The target is a DUF6916 domain-containing protein from Shewanella.

Target sequence: MHSIEDFNFKNIEAIKGELLLVEDTQGNSLSVTVRGVRTGSAHSGDYESFTTHLVDNEPQRIPQGSYNFSHSKIGQHFLFCTATSATDYEIVINRSKISQSPP

Starting binder sequence: SRSLREYIKAFRKVAKSKKLVEKAVEKLLKAGDEEGINALIALVKRYEKMSEEEKRPGNLEAMEKLLEGVPEKVLEVIYDLVN

Backbone model:
Amino acid sequence: MHSIEDFNFKNIEAIKGELLLVEDTQGNSLSVTVRGVRTGSAHSGDYESFTTHLVDNEPQRIPQGSYNFSHSKIGQHFLFCTATSATDYEIVINRSKISQSPP
Amino acid sequence: SRSLREYIKAFRKVAKSKKLVEKAVEKLLKAGDEEGINALIALVKRYEKMSEEEKRPGNLEAMEKLLEGVPEKVLEVIYDLVN
């Protein structure tokens, strides 16, 4: 089980300024820059609550929805993405780290 | 499936109640729907930051944009909580 280790606060923080590949259901793709990441109020050692901030250099919109986001350090993940402005986006994560321990 | 207007009405009721939001999160958690939980929390956060003008009941355009692309399973959980 690698989803926590792949798309997690530490890994996203480490790729700040790097590109994520975004792929829609038609196979179209584009890249967005990881602007930063911040924790939410529930974030703790046993629970991840964080928001990834993304920015697009082009005046190109990504409609709110779920897409595949990819980077070599995080793998590929199907995530819900909100558009906060014409060029800015957010991915909100809330999950328990303990539930992903080895069985 | 339900109409978008029905989902908007349900969402307004759920978003106004911390208890109903918590029940929605609990239902999605029991279903193992991590994407759904993340979507729900993102929607509530966006709604809370909307202006009173955007939240006005007659402003369907703002609510349609808020719910654009939301997984149907999430919208059904919201609907079922109040209907």
């Amino acid at each position: 089980m690698h989803s926590i280790e792949d798309f997690n606060f530490k890994n996203i923080e480490a790729i700040k300024g790097e590109l994520l590949l975004v792929e829609d259901t038609q196979g179209n793709s584009l890249s967005v820059t990881v602007r930063g990441v911040r924790t939410g109020s529930a974030h703790s050692g046993d629970y991840e609550s964080f928001t990834t901030h993304l920015v697009d250099n082009e005046p190109q919109r990504i409609p709110q929805g779920s897409y595949n986001f990819s980077h070599s350090k995080i793998g590929q993940h199907f995530l819900f993405c909100t558009a906060t402005s014409a060029t800015d986006y957010e991915i909100v994560i809330n999950r328990s780290k303990i539930s992903q321990s080895p069985p | 499936s339900r109409s978008l207007r029905e989902y908007i009405k349900a969402f307004r009721k759920v978003a106004k109640s911390k208890k109903l939001v918590e029940k929605a999160v609990e239902k999605l958690l029991k279903a193992g729907d991590e994407e759904g939980i993340n979507a729900l929390i993102a929607l509530v956060k966006r709604y809370e930051k909307m202006s009173e003008e955007e939240k006005r009941p007659g402003n369907l355009e703002a609510m349609e944009k808020l719910l654009e692309g939301v997984p149907e399973k999430v919208l059904e959980v919201i609907y079922d909580l109040v209907n």

Every structure and binding outcome here comes from computation, and none has been measured in an experiment.

What does A39L/P71S do to the starting design? Computed binding goes down sharply. In the starting binder, A39 on helix 3 and P71 in a loop both rest against the target's F80, whereas the variant cannot be placed reliably. Leucine may crowd the aromatic ring, and serine may take away a nonpolar surface, but their effects cannot be separated. The starting design remains the running best.

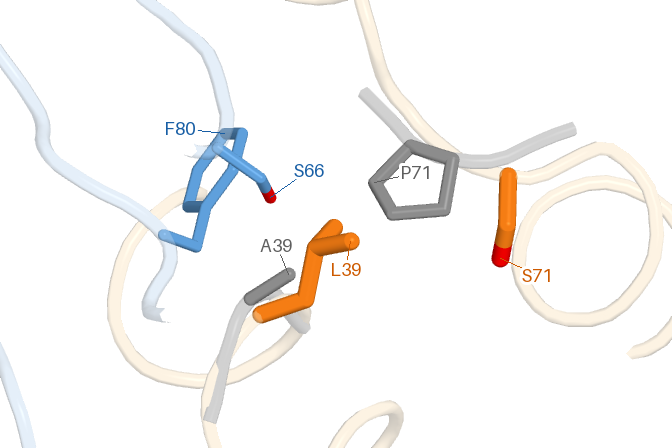
A39L/P71S beside target S66 and F80, with old side chains in gray, new ones in orange and target residues in blue. Dashes in these pictures mark polar contacts in a single prediction; the text follows the consensus of the predictions, so the two can differ.

How does P57V/K65Y, in a loop and helix 4, compare? It scores about level with the running best and is not kept. Neither proline nor valine at binder position 57 makes a lasting target contact, and tyrosine at 65 only grazes target Q64, as lysine did. Both sites seem peripheral. Elsewhere, binder K45 comes near target R38, another positive charge.

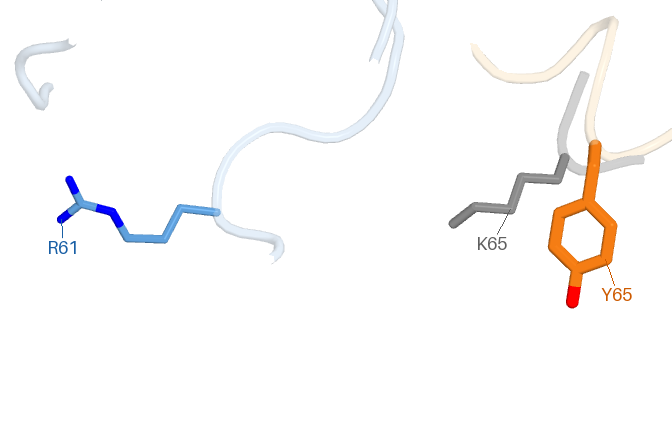
The binder's K65Y substitution, shown with target R61.

What happens with A39L/K45V, both on helix 3? The pair is predicted to weaken binding. Binder A39 lies against target F80, while K45 only brushes target T51 and V92. The variant has no dependable pose to inspect, but a second loss involving A39L raises the suspicion that there is little room beside the ring.

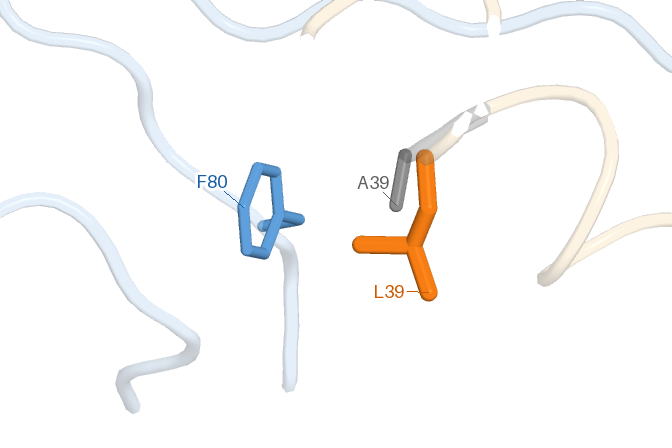
The binder's A39L substitution next to target F80.

How does the binder fare with R46G/E68Q? It scores below the running best, and its placement becomes uncertain. Binder R46, on helix 3, hydrogen bonds to target Q64 and leans on T82. Glycine offers no side chain for either job and tends to loosen helices. Loop residue E68 reaches target Q64 through its backbone, which glutamine retains, so R46G is the likelier cause, though unproven.

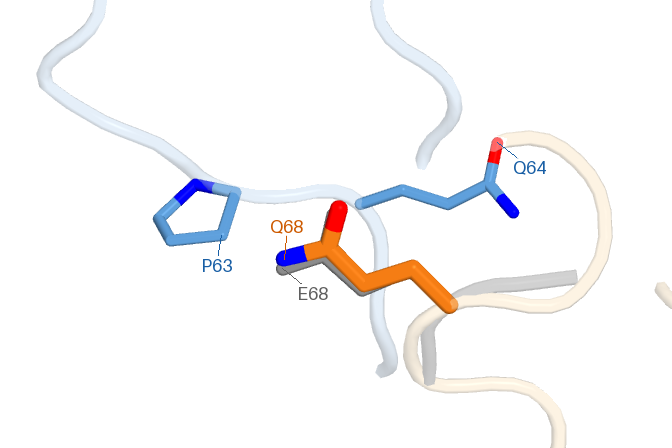
E68Q on the binder, with target P63 and Q64.

What follows from the neighboring loop substitutions G69L/V70M? They are predicted to diminish binding greatly. Binder G69 skims target Q64, G65, S66 and F80, and V70 sits against that same F80. No trustworthy arrangement emerges for the variant. A loop this close to the target may lack space for larger side chains, or may need a backbone shape that glycine adopts easily.

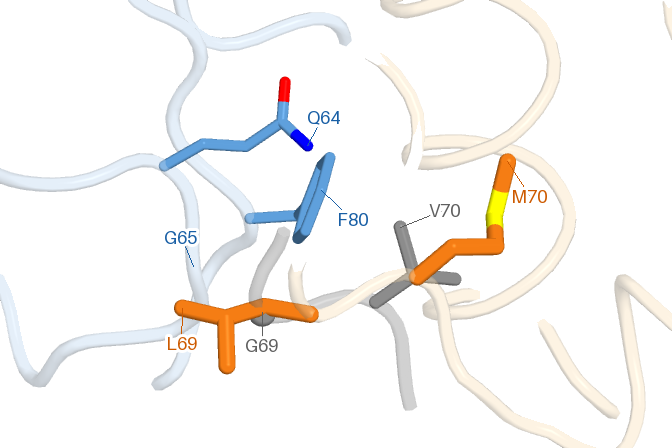
G69L/V70M in the binder loop, with target Q64, G65 and F80.

Where does L66V/V70P stand against the running best? It scores far below, with no clear binding mode. Binder L66, on helix 4, makes a backbone hydrogen bond to target Q64, and V70 helps cover target F80. Valine suits helices less well than leucine, and proline restricts the backbone, so either could distort the stretch that makes these contacts.

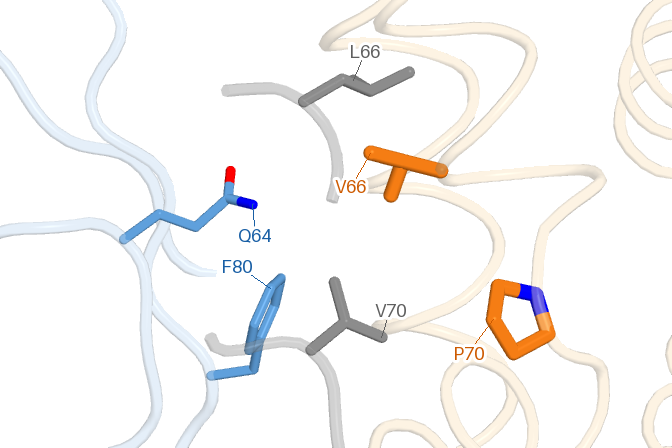
L66V/V70P laid onto the earlier design's pose, with target Q64 and F80.

What is the effect of A42S/R46N on helix 3? Computed binding goes down steeply. Binder A42 nestles against target F80 and V92, a nonpolar setting where a serine hydroxyl could lack a partner. Asparagine may also be too short to replace R46 at target Q64 and T82. Both explanations are inferences, because the variant's position on the target is unresolved.

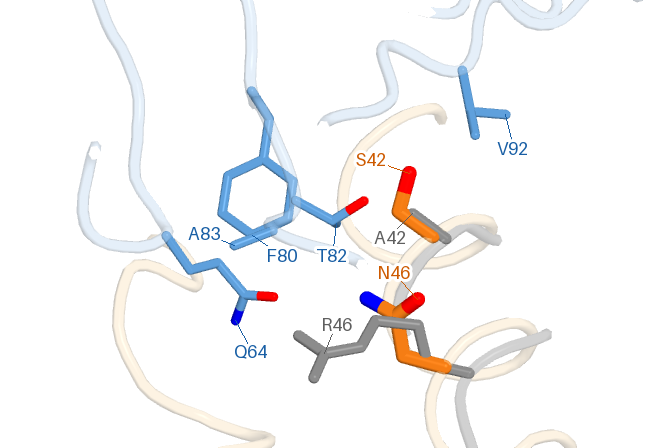
A42S/R46N overlaid on the earlier pose, with target Q64, F80, T82, A83 and V92.

How does A39G/E68R turn out? This variant is predicted to bind more weakly, and its contacts cannot be read reliably. Glycine removes the methyl group that binder A39 presents to target F80, while arginine reverses the charge at a loop position whose backbone bonds to target Q64. Variants with larger and smaller residues at 39 have now lost, consistent with alanine being a good fit, although each carries another substitution.

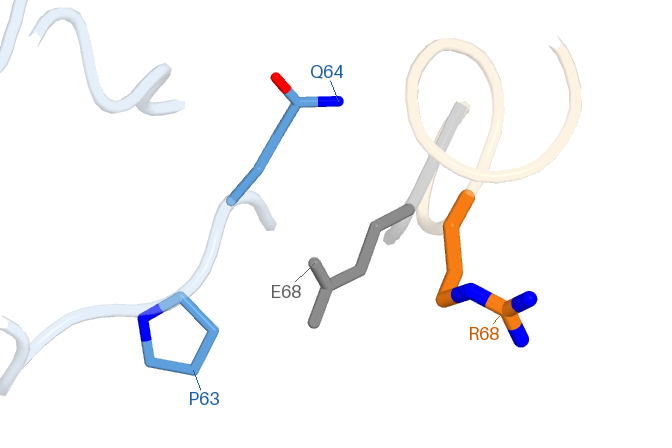
E68R in the binder loop, alongside target P63 and Q64.

What about A39L/K65E? It scores below the running best and finds no settled orientation. Binder K65 hardly reaches target Q64 and has already tolerated tyrosine, so suspicion falls again on leucine crowding target F80. The charge reversal at 65 could still contribute.

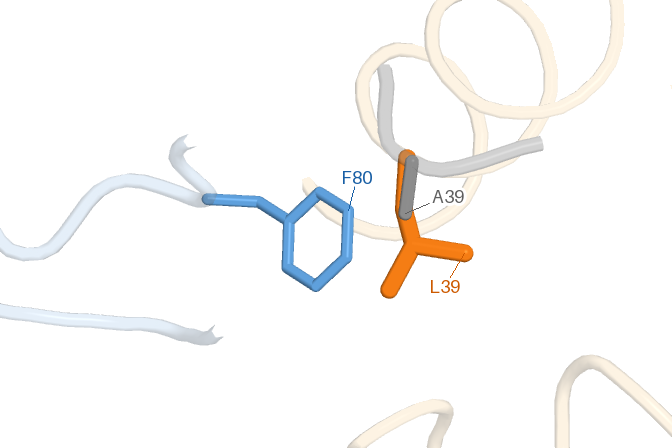
Target F80 and the binder's A39L substitution.

What does K65Q/L67Y, within helix 4, do? It is predicted to weaken binding severely. Both original binder residues make only glancing contact with target Q64, and the variant yields no credible complex, so the contacts do not explain the size of the loss. One possibility is that the bulkier tyrosine disturbs the binder's own packing.

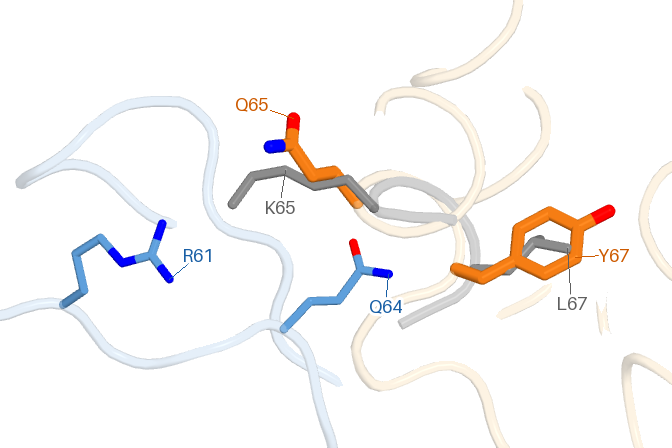
K65Q/L67Y superimposed on the earlier pose, with target R61 and Q64.

How does helix 3 respond to E34I/R46E? Computed binding goes down by a wide margin, leaving the pose in doubt. Binder E34 lies against target R95 and forms a salt bridge with it, which isoleucine cannot do. At binder position 46, a shorter, acidic side chain replaces the arginine that reaches target Q64 and T82. Either substitution could be costly.

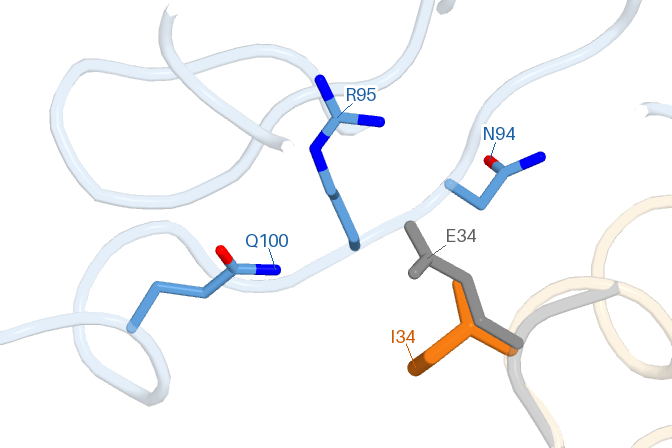
E34I laid onto the earlier pose, with target N94, R95 and Q100.

What comes of V25Q/R46M, on helices 2 and 3? The pair is predicted to strengthen binding, and both substitutions enter the running best. Binder position 25 has no persistent target contact before or after. M46 gives up arginine's hydrogen bond to target Q64 but still rests on T82, so that bond appears dispensable. A long, nonpolar side chain may suit threonine's methyl group, which would also fit the losses with glycine, asparagine and glutamate. An indirect benefit from V25Q remains possible.

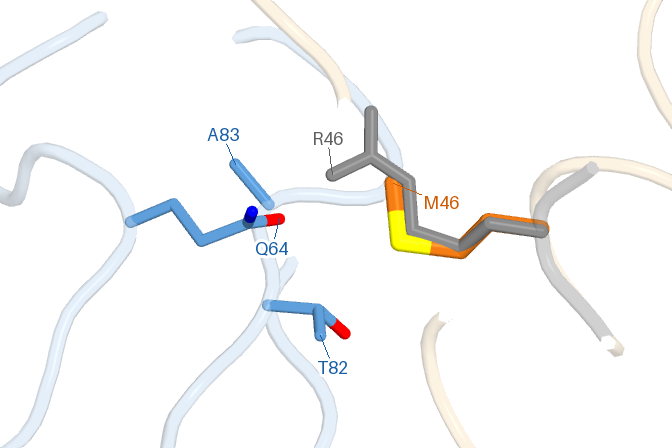
The binder's R46M substitution, with target Q64, T82 and A83.

How does L43F/G69Q compare with this new running best? It scores far below and cannot be positioned with confidence. Binder L43, on helix 3, just reaches target Q64, and G69 passes lightly over target Q64, G65 and F80. Both substitutions add bulk. As with G69L, a faint contact may mark a tight space, with no room to fill.

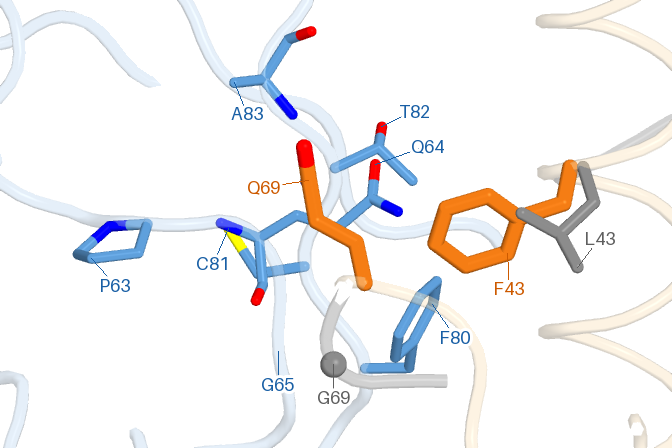
L43F/G69Q overlaid on the earlier pose, with target residues including Q64, G65, F80 and T82.

What happens with E34D/E68N? Computed binding goes down. Binder D34 keeps the negative charge but loses glutamate's salt bridge and packing with target R95. N68 preserves the backbone hydrogen bond to target Q64, and binder E35 gains contact with target F80. Aspartate is one methylene shorter than glutamate, which suggests that reach matters along with charge at position 34, though E68N may share the blame.

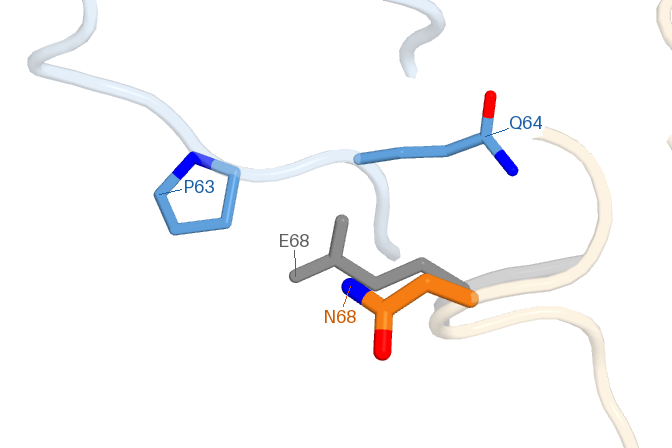
E68N on the binder, shown with target P63 and Q64.

How does E34K/V70I fare? It is predicted to bind much more weakly, with no well-defined pose. Lysine puts a positive charge where binder E34 pairs with target R95, plausibly turning attraction into repulsion. Isoleucine enlarges binder V70 only modestly, but even that could crowd target F80.

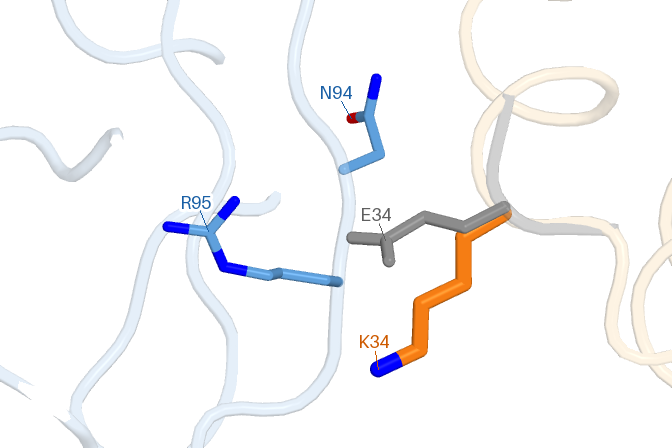
E34K superimposed on the earlier pose, with target N94 and R95.

What does N38H/I41V, on helix 3, bring? The pair is predicted to diminish binding drastically. Binder N38 fits against target V92 and I93 and hydrogen bonds to the backbone of N94, while binder I41 contacts target V92 and N94. The variant's geometry is too uncertain to interpret, but histidine's ring may be too large to lie against this strand, and valine may fall short of it.

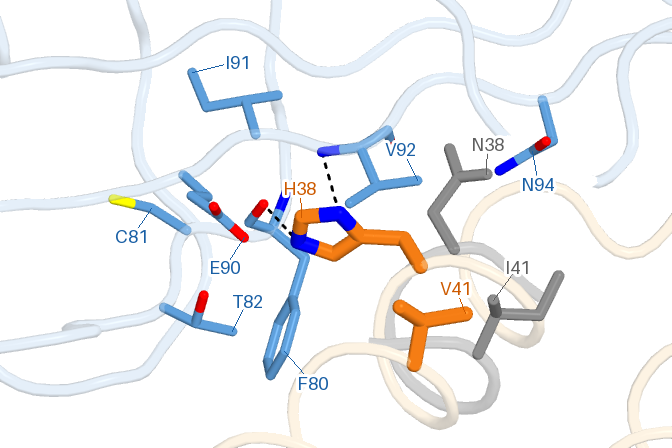
N38H/I41V on the binder, with target residues including F80, T82, V92 and N94.

Where does I37S/E68Q land? It scores above the running best, and both substitutions are carried forward. On helix 3, binder I37 has no steady target partner, whereas S37 lightly touches target N94. Q68 maintains the backbone bond to target Q64, and binder E35 now also packs against target S66. A small polar residue may suit the neighborhood of N94, but these modest changes do not reveal which substitution helps. E68Q also appeared in the losing pair with R46G, which adds to the suspicion of that glycine.

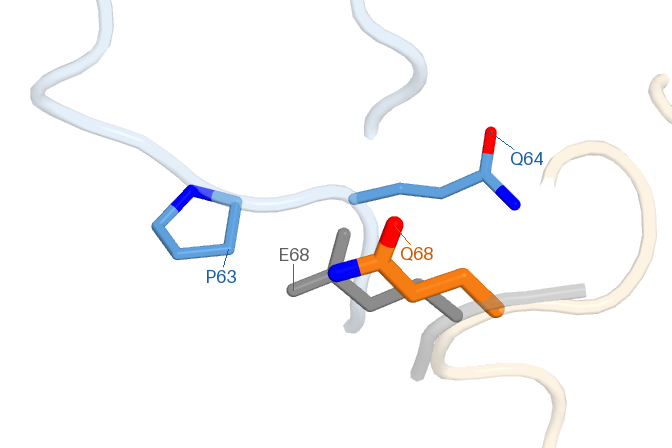
The binder loop's E68Q substitution, beside target P63 and Q64.

What is the result of E34S/Q68R? It is predicted to weaken binding. Binder S34 loses the salt bridge to target R95, while R68 keeps the backbone bond to target Q64. Binder E35 also loses its hydrogen bond to target S66 and its packing against S66 and F78, although binder L43 gains contact with target F80. Every variant replacing E34 has lost, suggesting that it anchors this part of helix 3, but none changes it alone.

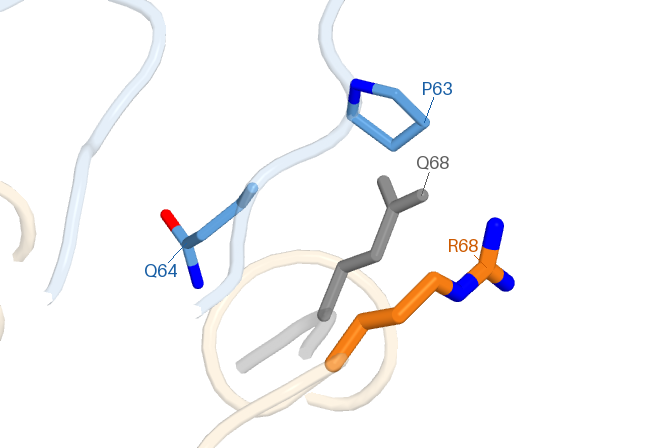
Q68R on the binder, with target P63 and Q64.

How does N38G/K45L, on helix 3, compare? It is predicted to boost binding greatly and becomes the running best. Binder G38 gives up asparagine's packing and its hydrogen bond to the backbone of target N94, and merely brushes V92. Binder K45 had touched target V92 and sat near the positive target R38, whereas L45 makes no stable target contact. Elsewhere, binder L29 on helix 2 now meets target Y47 and R95, binder E34 regains packing with R95, and binder A42 loses contact with target F80.

Glycine may let the binder settle differently against the strand, consistent with the loss seen with bulky histidine, and leucine may relieve charge repulsion. Neither can be credited alone, and the earlier A39L/K45V variant shows that removing this charge does not guarantee a gain.

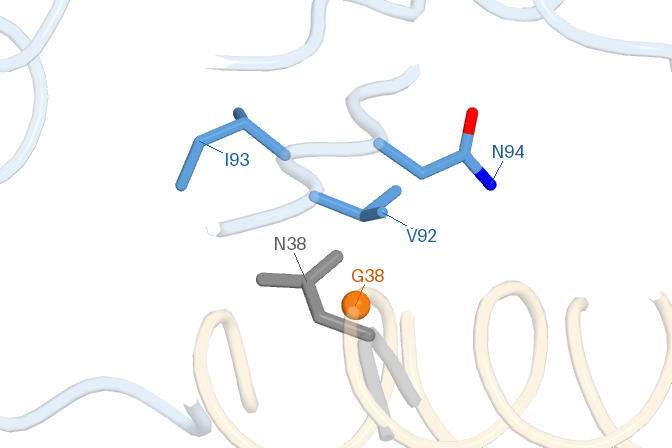
The binder's N38G substitution, with target V92, I93 and N94.

The best design overall carries V25Q/I37S/N38G/K45L/R46M/E68Q. It is predicted to bind much more tightly than the starting design, with a confidently modelled interface.

Final binder sequence: SRSLREYIKAFRKVAKSKKLVEKAQEKLLKAGDEEGSGALIALVLMYEKMSEEEKRPGNLEAMEKLLQGVPEKVLEVIYDLVN

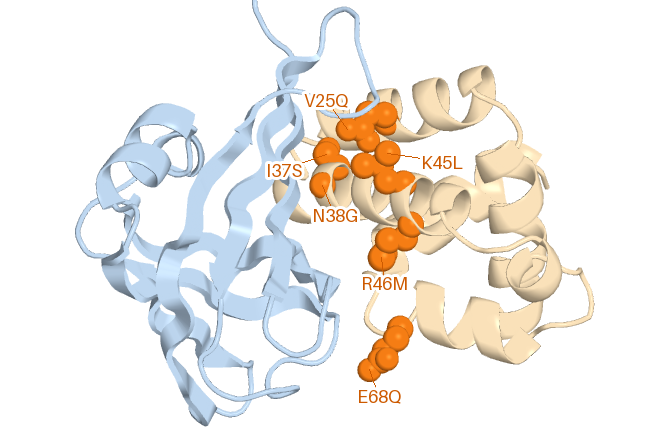
The whole final complex, with the target in pale blue, the binder in pale orange and side chains that differ from the start as orange spheres.

Against this target, the predictions favor a helix laid along the strands, with a nearby loop helping to cover target F80. Binder A39, V70 and P71 supply compact nonpolar surfaces for that ring, I41 and A42 meet target V92, and the long, uncharged M46 rests on target T82. Position 34 appears to need glutamate's charge and reach to pair with target R95. In the final design it also touches target I4, while binder L29 lies against target Y47 and R95. Binder E35 hydrogen bonds to target S66 and packs against S66, F78 and L79. The backbones of binder L66 and Q68 hold target Q64, so the shape of that segment probably matters.

The predictions also favor small residues at binder positions 37 and 38 and a neutral one at 45. They disfavor variants that resize A39, enlarge G69, replace E34 or V70, put a bulky ring at 38, or place a short or acidic residue at 46. Because the substitutions all come in pairs, each preference for a single position remains an inference.